Researcher: Which surface does this minibinder cover on its target, a NADAR domain-containing protein from Bacteroidales?

Target: MNFYSIAPFIQEFYPEYYSIETYPVSECVAIRKVKEFWGILGNFAPTPIVINNVTFKTSELLFQLMKFKDEEPVKAVFSANNPKMTTKHWEKTHRREDWGKIIVDAMKFCLTKKYEQSEDFRKELERSKGKYIVEDQTSFPKKTPDTWGVKQQGDNYVGPNLLGRLLMELRDNGKLEYKLPDDAFTFLQYLK

Starting binder: QSYEEILSGMTNEELFAFLRTKGAKDPELSEEIAEVVEERYDEEVLSDSMFDAFLEVIEEIERR

This is the structural model for those sequences.
Amino acid sequence: MNFYSIAPFIQEFYPEYYSIETYPVSECVAIRKVKEFWGILGNFAPTPIVINNVTFKTSELLFQLMKFKDEEPVKAVFSANNPKMTTKHWEKTHRREDWGKIIVDAMKFCLTKKYEQSEDFRKELERSKGKYIVEDQTSFPKKTPDTWGVKQQGDNYVGPNLLGRLLMELRDNGKLEYKLPDDAFTFLQYLK
Amino acid sequence: QSYEEILSGMTNEELFAFLRTKGAKDPELSEEIAEVVEERYDEEVLSDSMFDAFLEVIEEIERR
Repeated sequence: MNFYSIAPFIQEFYPEYYSIETYPVSECVAIRKVKEFWGILGNFAPTPIVINNVTFKTSELLFQLMKFKDEEPVKAVFSANNPKMTTKHWEKTHRREDWGKIIVDAMKFCLTKKYEQSEDFRKELERSKGKYIVEDQTSFPKKTPDTWGVKQQGDNYVGPNLLGRLLMELRDNGKLEYKLPDDAFTFLQYLK
Repeated sequence: QSYEEILSGMTNEELFAFLRTKGAKDPELSEEIAEVVEERYDEEVLSDSMFDAFLEVIEEIERR
């Protein structure tokens, strides 16, 4: 019986990523904390992204901002000291209704911009070649990993690992293919 | 004993008090507490008002 769950909108809008993966621990690089080895591969690493002369200090910040089209949440999240928690406050009432349809394309966009603009990220990604990349959520209290990561079970990492899969696609192909709606970048107009 | 083990055993009220005392003086600890708060909120074991109270304190700590 599979106790792992993947967000239902992945099954509907991104069926190619709707699977639980298993990776031998000895063949993996594991993303955990920013300061730990491989931390630059994670979205909280201080690898700035510049779009239209606006600097986003992390790919996580850029990703969270893409959830919103309204001025108030965009300004609040951009100026927040903890953007992830601030996003959780605002997304209850202001997250774009089509987020599930674009969430993977949005992450692909963020990773593409990080890859284009950060030599440290490109070097770390290249250094991982020959190994699987996983987002290791073993230390998280939740029993199962979310859509993005894995948890260790014995000698294996098990979970959807969507972040790791996108990173491996980017490393191995040199690019990610994505499509975003015309209004995906409305948030930028509030950040000038 | 790891931060994850210590923090996971606290009630929401204990965690809030811990944030305001030890977390306020230790940025790494406040980050660990923020992660726990996020997880409890995602699991719906924190009310919206309690989450907002944590957020306010964490924003103040991280602003310094």

Modeller: A lysine-rich patch: a target helix carrying Lys84, Met85, Thr86, Lys88 and His89, plus loops bearing Lys33, Asn81, Lys92, Pro141 and Lys142. Every structure and outcome here is predicted, and none is measured.

Researcher: What about the binder substitutions D48W and I58D? In helix 4, Asp48 pairs with target Lys92, and Ile58 rests against target Met85.

Modeller: This mutant ranks far worse, with no reliable binding pose. Losing a salt bridge and placing charge beside methionine could both hurt.

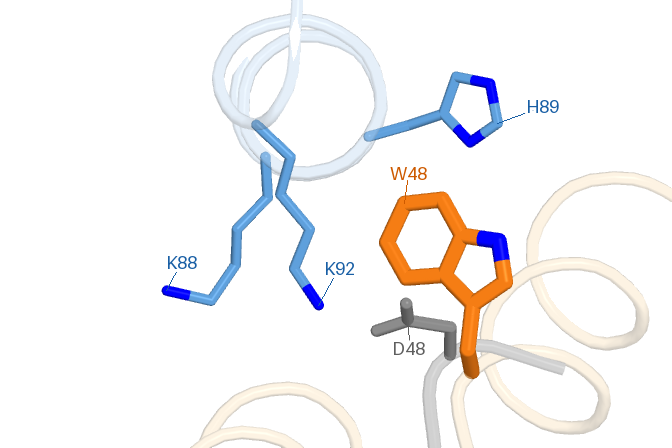
D48W near target Lys88, His89 and Lys92, with the old side chain gray, the new orange and target residues blue. Each close-up shows one of several predicted models, with close polar atoms joined by dashes; the text counts only contacts that most of the models share.

Researcher: And E39D with D42E, in helix 3? Glu39 touches target Pro141, while Asp42 pairs with target Lys88.

Modeller: Predicted affinity is far lower, and the binder's placement is uncertain. Both charges are preserved, so side-chain length may matter.

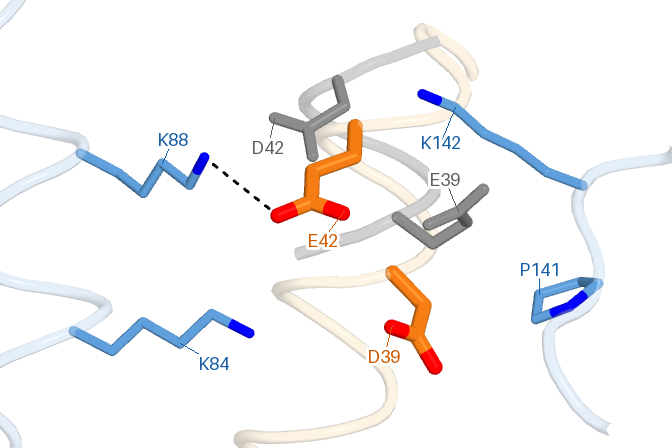
D42E and E39D near target Lys84, Lys88, Pro141 and Lys142.

Researcher: What if E39D accompanies E38M? Glu38 lies against target Lys84, Met85 and Lys88, forming a salt bridge with Lys84.

Modeller: That ranks better and becomes the parent sequence. Met38 keeps those neighbors, probably suiting the methionine and lysine stems. Asp39 pairs with target Lys142, and binder Glu35 switches from target Lys33 to Lys84. Either substitution could account for the gain, and D42E now looks the likelier cause of the previous drop.

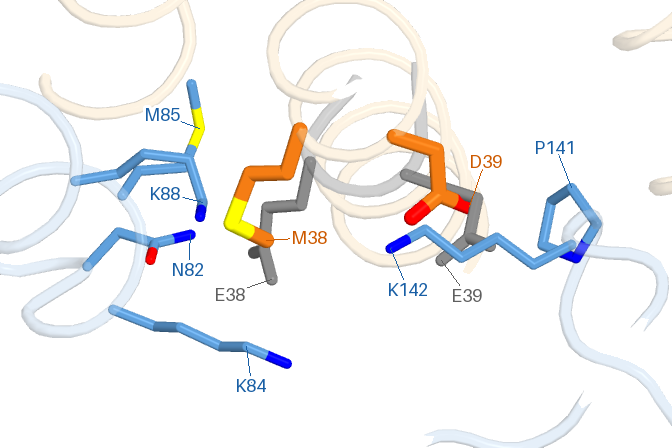
E38M and E39D near target Lys84, Met85, Lys88, Pro141 and Lys142.

Researcher: How about D42S with L55Y? Asp42 pairs with target Lys88; Leu55, in helix 4, touches target Met85, Thr86 and His89.

Modeller: It scores far below the parent sequence. Tyr55 retains those contacts, but Ser42 has no lasting partner, and binder Asp52 displaces Asp48 at target Lys92. Lost charge or added bulk may be responsible.

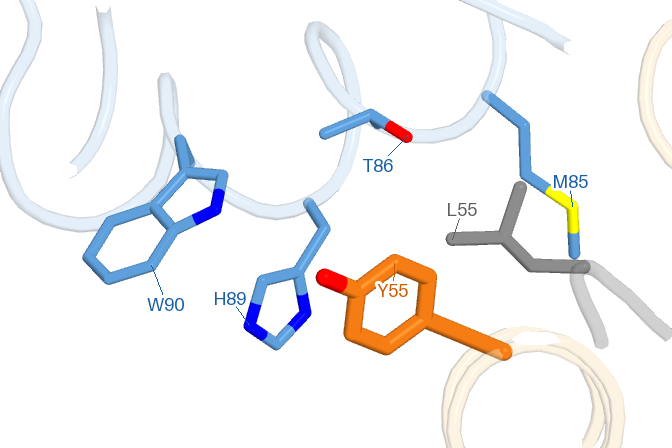
L55Y near target Met85, Thr86, His89 and Trp90.

Researcher: T11S with E62L? Loop residue Thr11 makes no persistent contact; Glu62, in helix 4, hydrogen-bonds to target Asn82.

Modeller: The pair is predicted to boost binding and joins the parent sequence. Leu62 leans on target Asn81, while binder Glu31 now hydrogen-bonds to Asn82. Ser11 stays uninvolved, making leucine the likelier contributor.

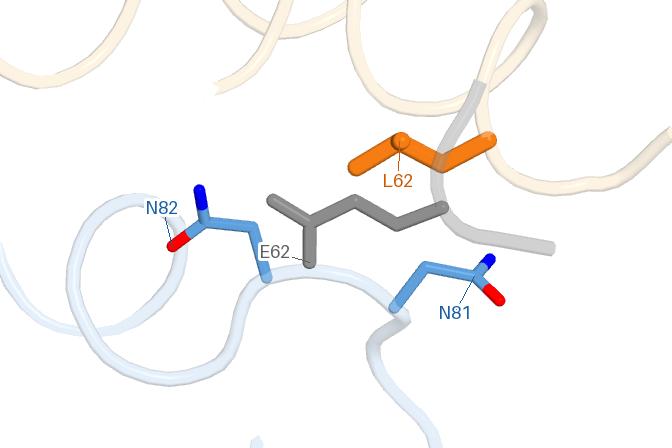
E62L near target Asn81 and Asn82.

Researcher: What of E35M and I58V? Glu35 pairs with target Lys84, and Ile58 touches target Met85.

Modeller: The ranking is about level, so the parent sequence stays. Met35 reaches target Phe140 and Pro141, perhaps offsetting the lost salt bridge, and Val58 still meets Met85.

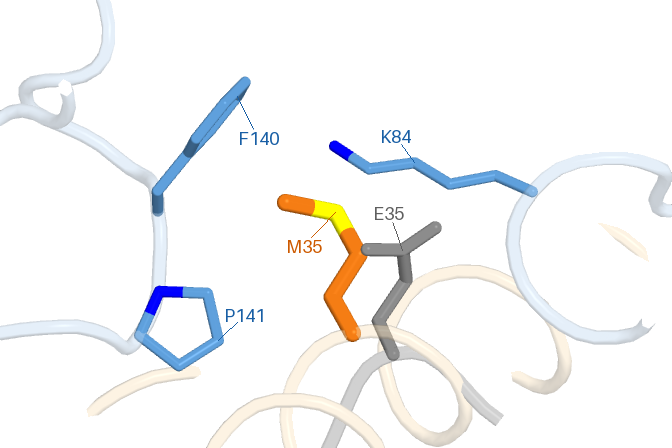
E35M near target Lys84, Phe140 and Pro141.

Researcher: D39V with E59L? Asp39 touches target Lys142. Glu59, in helix 4, sits against target Ala80 and Asn81, hydrogen-bonding to Asn81 and the backbone of Asn81 and Asn82.

Modeller: This is computed to be strongly unfavorable. Val39 contacts Pro141 and Lys142, but Leu59 only grazes its loop. Leucine's side chain cannot accept hydrogen bonds, a plausible cause.

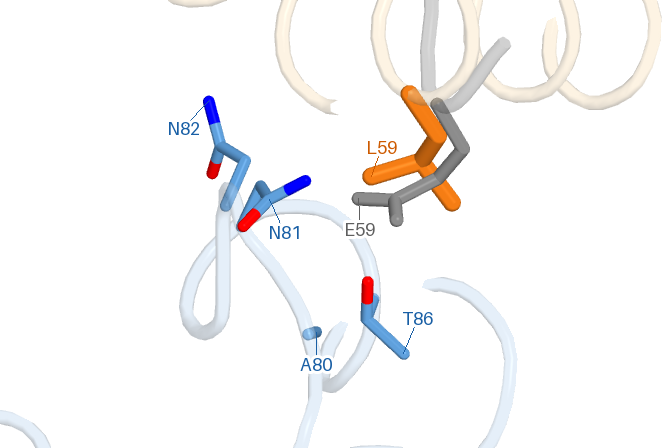
E59L near target Ala80, Asn81, Asn82 and Thr86.

Researcher: And F51L with F54L, in helix 4? Phe51 lies against target Met85, Lys88 and His89; Phe54 just brushes Met85.

Modeller: The mutant ranks far worse and has no dependable pose. Smaller side chains may underfill the interface or loosen the binder's core.

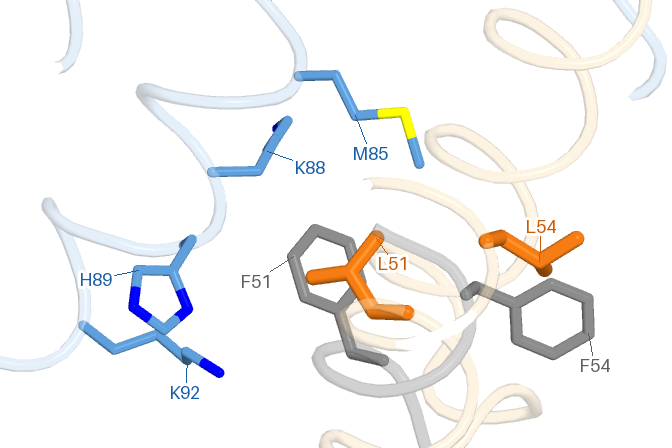
F51L and F54L near target Met85, Lys88, His89 and Lys92.

Researcher: D42W with R63I? Asp42 here pairs with target Lys88 and Lys142, while Arg63 skims target Asn81.

Modeller: Predicted affinity is much lower, with no trustworthy arrangement of the complex. I suspect the bulky, uncharged tryptophan between lysines, though its effect isn't isolated.

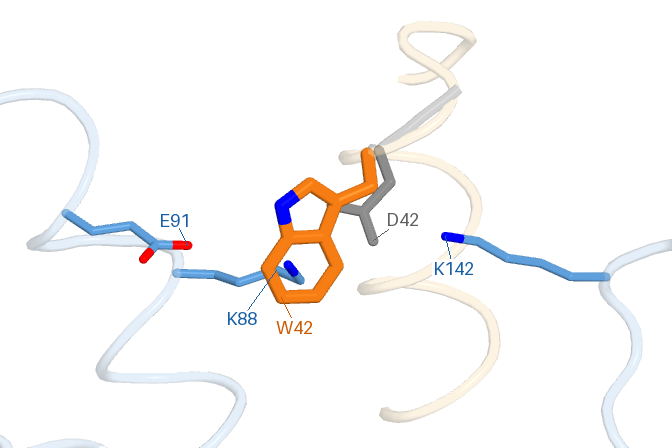
D42W, overlaid on the earlier design's pose, near target Lys88, Glu91 and Lys142.

Researcher: What about E4Y and L46M? Glu4, in helix 1, lightly contacts target Ser139 and Pro141; loop residue Leu46 has no regular partner.

Modeller: This scores above the parent sequence and replaces it. Tyr4 settles against target Phe140 and Pro141, ringed residues that plausibly suit an aromatic neighbor. Met46 gains no contact, though it could act indirectly, and binder Glu31 loses its bond to target Asn82.

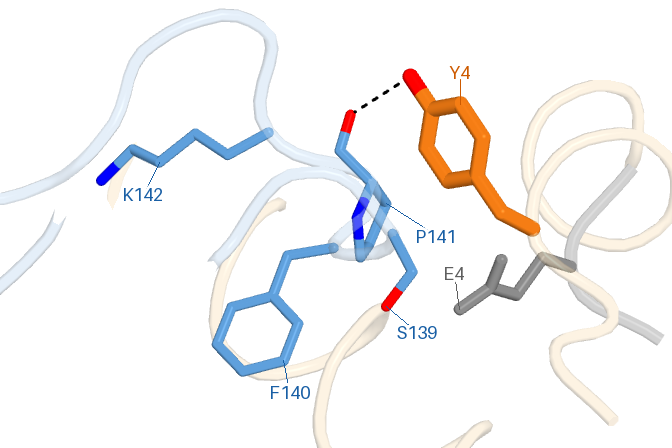
E4Y near target Ser139, Phe140, Pro141 and Lys142.

Researcher: K22M with V45E? Neither Lys22, in helix 2, nor loop residue Val45 consistently reaches the target.

Modeller: Predicted affinity is essentially unchanged, and neither is kept. The replacements also stay off the interface, which probably explains it.

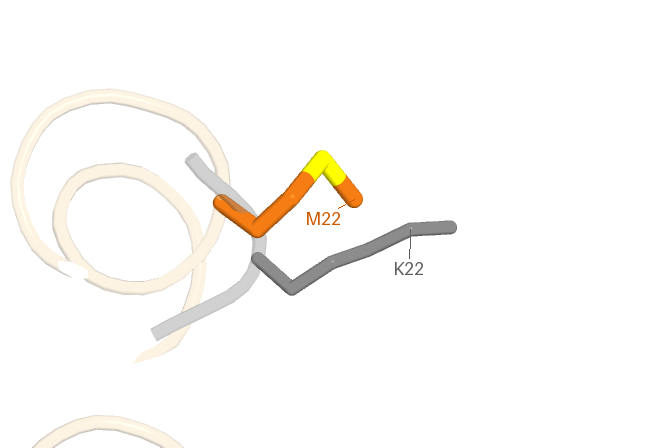
K22M, with no target residue close enough to draw.

Researcher: E43D with E59K? Glu43, in helix 3, grazes target Lys142, and Glu59 hydrogen-bonds to the target's Asn81 loop.

Modeller: These are predicted to diminish binding sharply. Asp43 gains a salt bridge with Lys142, but Lys59 hardly reaches Asn81, and binder Leu55 loses target Thr86. Like leucine, lysine cannot stand in for glutamate as an acceptor, which likely matters.

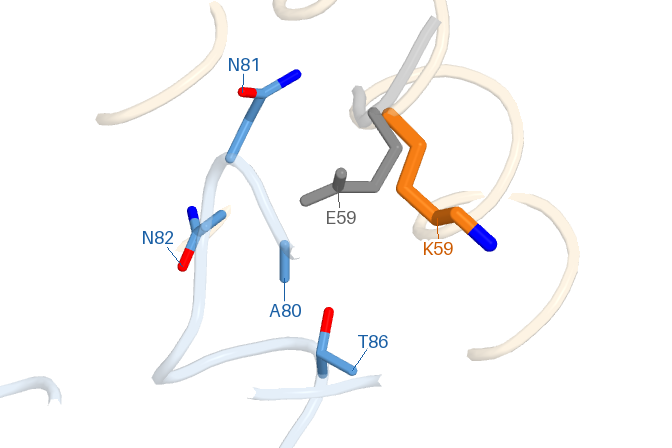
E59K near target Ala80, Asn81, Asn82 and Thr86.

Researcher: And S2I with E35I? Ser2 has no stable contact, while Glu35 pairs with target Lys84.

Modeller: It scores about even, leaving the parent sequence in place. Ile2 stays clear, and Ile35 meets target Pro141. Again, nonpolar contact seems to compensate for the salt bridge.

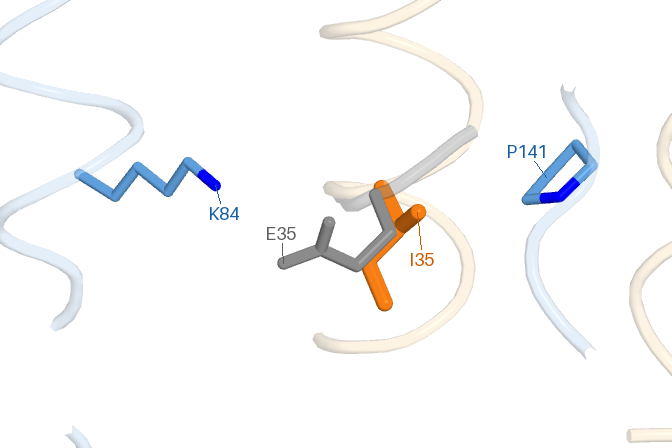
E35I near target Lys84 and Pro141.

Researcher: D39P with L62E? Asp39 touches target Lys142 and hydrogen-bonds to its backbone; Leu62 rests on target Asn81.

Modeller: The mutant ranks far worse. Pro39 contacts Pro141 instead, and Glu62 stays by Asn81. Proline may distort helix 3, and restoring glutamate may undo an earlier gain.

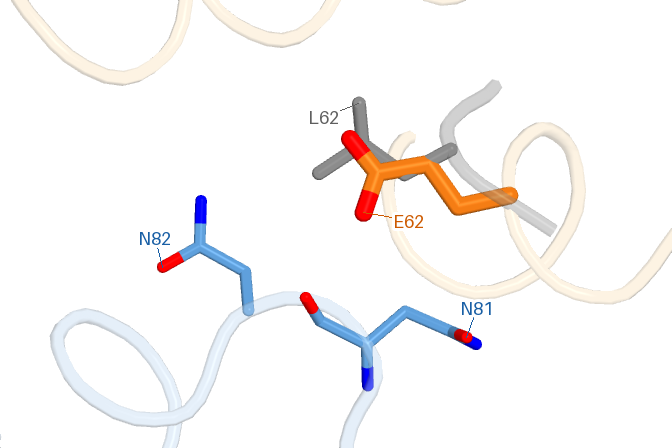
L62E near target Asn81 and Asn82.

Researcher: E32Y with M38Q? Glu32, in helix 3, pairs with target Lys33, and Met38 lies against target Lys84, Met85 and Lys88.

Modeller: It scores far below the parent sequence, and no clear pose emerges. The missing acid or the more polar glutamine beside Met85 could explain that.

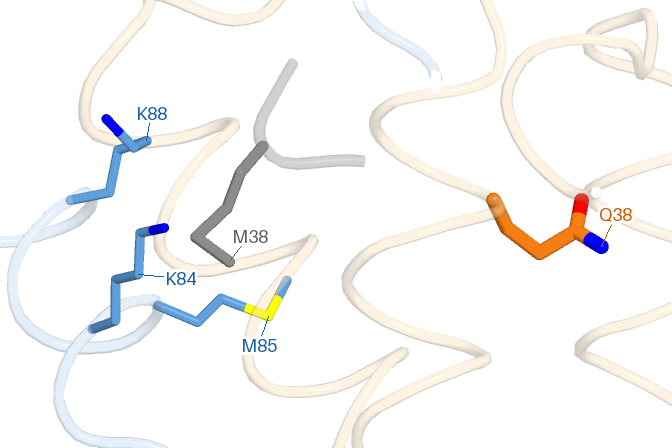
M38Q, overlaid on the earlier design's pose, near target Lys84, Met85 and Lys88.

Researcher: Y4I with D39W? Tyr4 contacts target Phe140 and Pro141, while Asp39 holds target Lys142.

Modeller: Predicted affinity hardly moves, so neither is adopted. Ile4 keeps only Pro141, and Trp39 spreads across Pro141 and Lys142. Gains and losses may cancel; position 39 apparently doesn't require an acid.

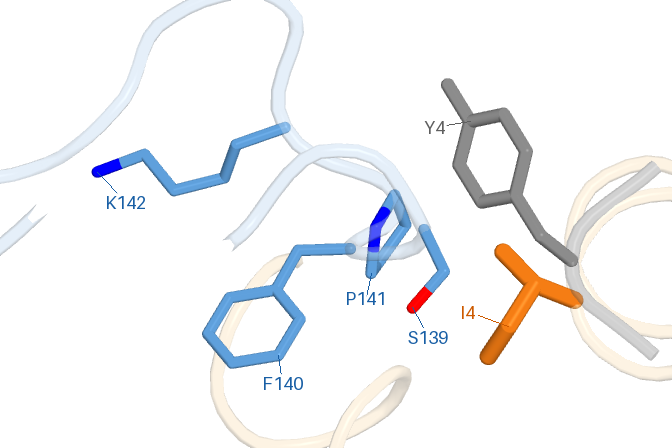
Y4I near target Ser139, Phe140, Pro141 and Lys142.

Researcher: Y4F with L55A? Tyr4 sits against target Phe140 and Pro141, and Leu55 against target Met85, Thr86 and His89.

Modeller: This ranks worse. Phe4 keeps both contacts and adds target Ser139, whereas Ala55 merely brushes Met85. The lost coverage of the target helix is the likelier cause.

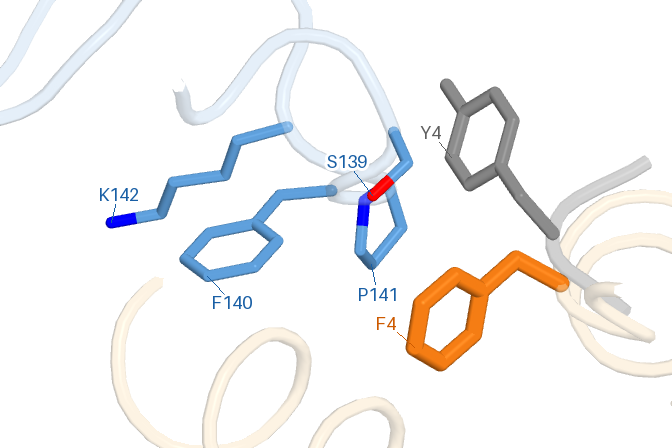
Y4F near target Ser139, Phe140, Pro141 and Lys142.

Researcher: Which design comes out best overall?

Modeller: The one carrying E4Y, T11S, E38M, E39D, L46M and E62L. It ranks far better than the start, with a confidently predicted interface.

Final binder: QSYYEILSGMSNEELFAFLRTKGAKDPELSEEIAEVVMDRYDEEVMSDSMFDAFLEVIEEILRR

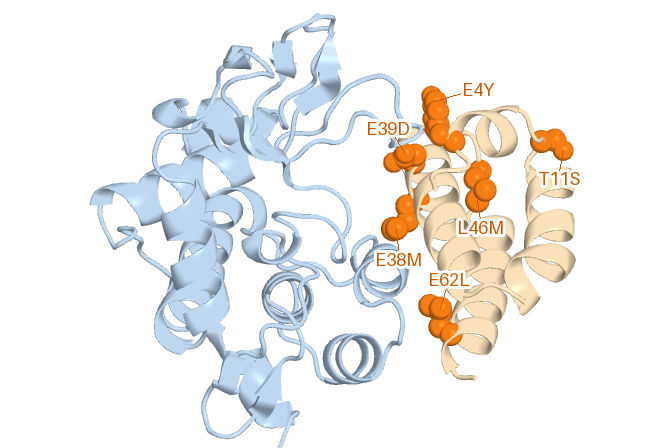
The final complex, with the target pale blue, the binder pale orange and side chains differing from the start as orange spheres.

Researcher: So what does this target want from a binder?

Modeller: The predictions favor a nonpolar center ringed by acids, although paired substitutions leave individual roles tentative. Binder Val37, Met38, Phe51, Leu55 and Ile58 cover target Met85 and its neighbors. Around them, binder Glu32, Asp42 and Asp48 pair with target Lys33, Lys88 and Lys92, while binder Tyr41 lies along the latter two and Asp52 hydrogen-bonds to target His89.

At the target's Asn81 loop, the predictions favor a hydrogen-bond acceptor, glutamate, at binder position 59, with leucine at 62. Near target Phe140 and Pro141, tyrosine at binder position 4 appears useful, and positions 35 and 39 can accept acidic or nonpolar side chains. They argue against replacing binder Asp42 or Glu59, shrinking Phe51 or Leu55, putting glutamine at 38 or aspartate at 58, and placing proline within helix 3.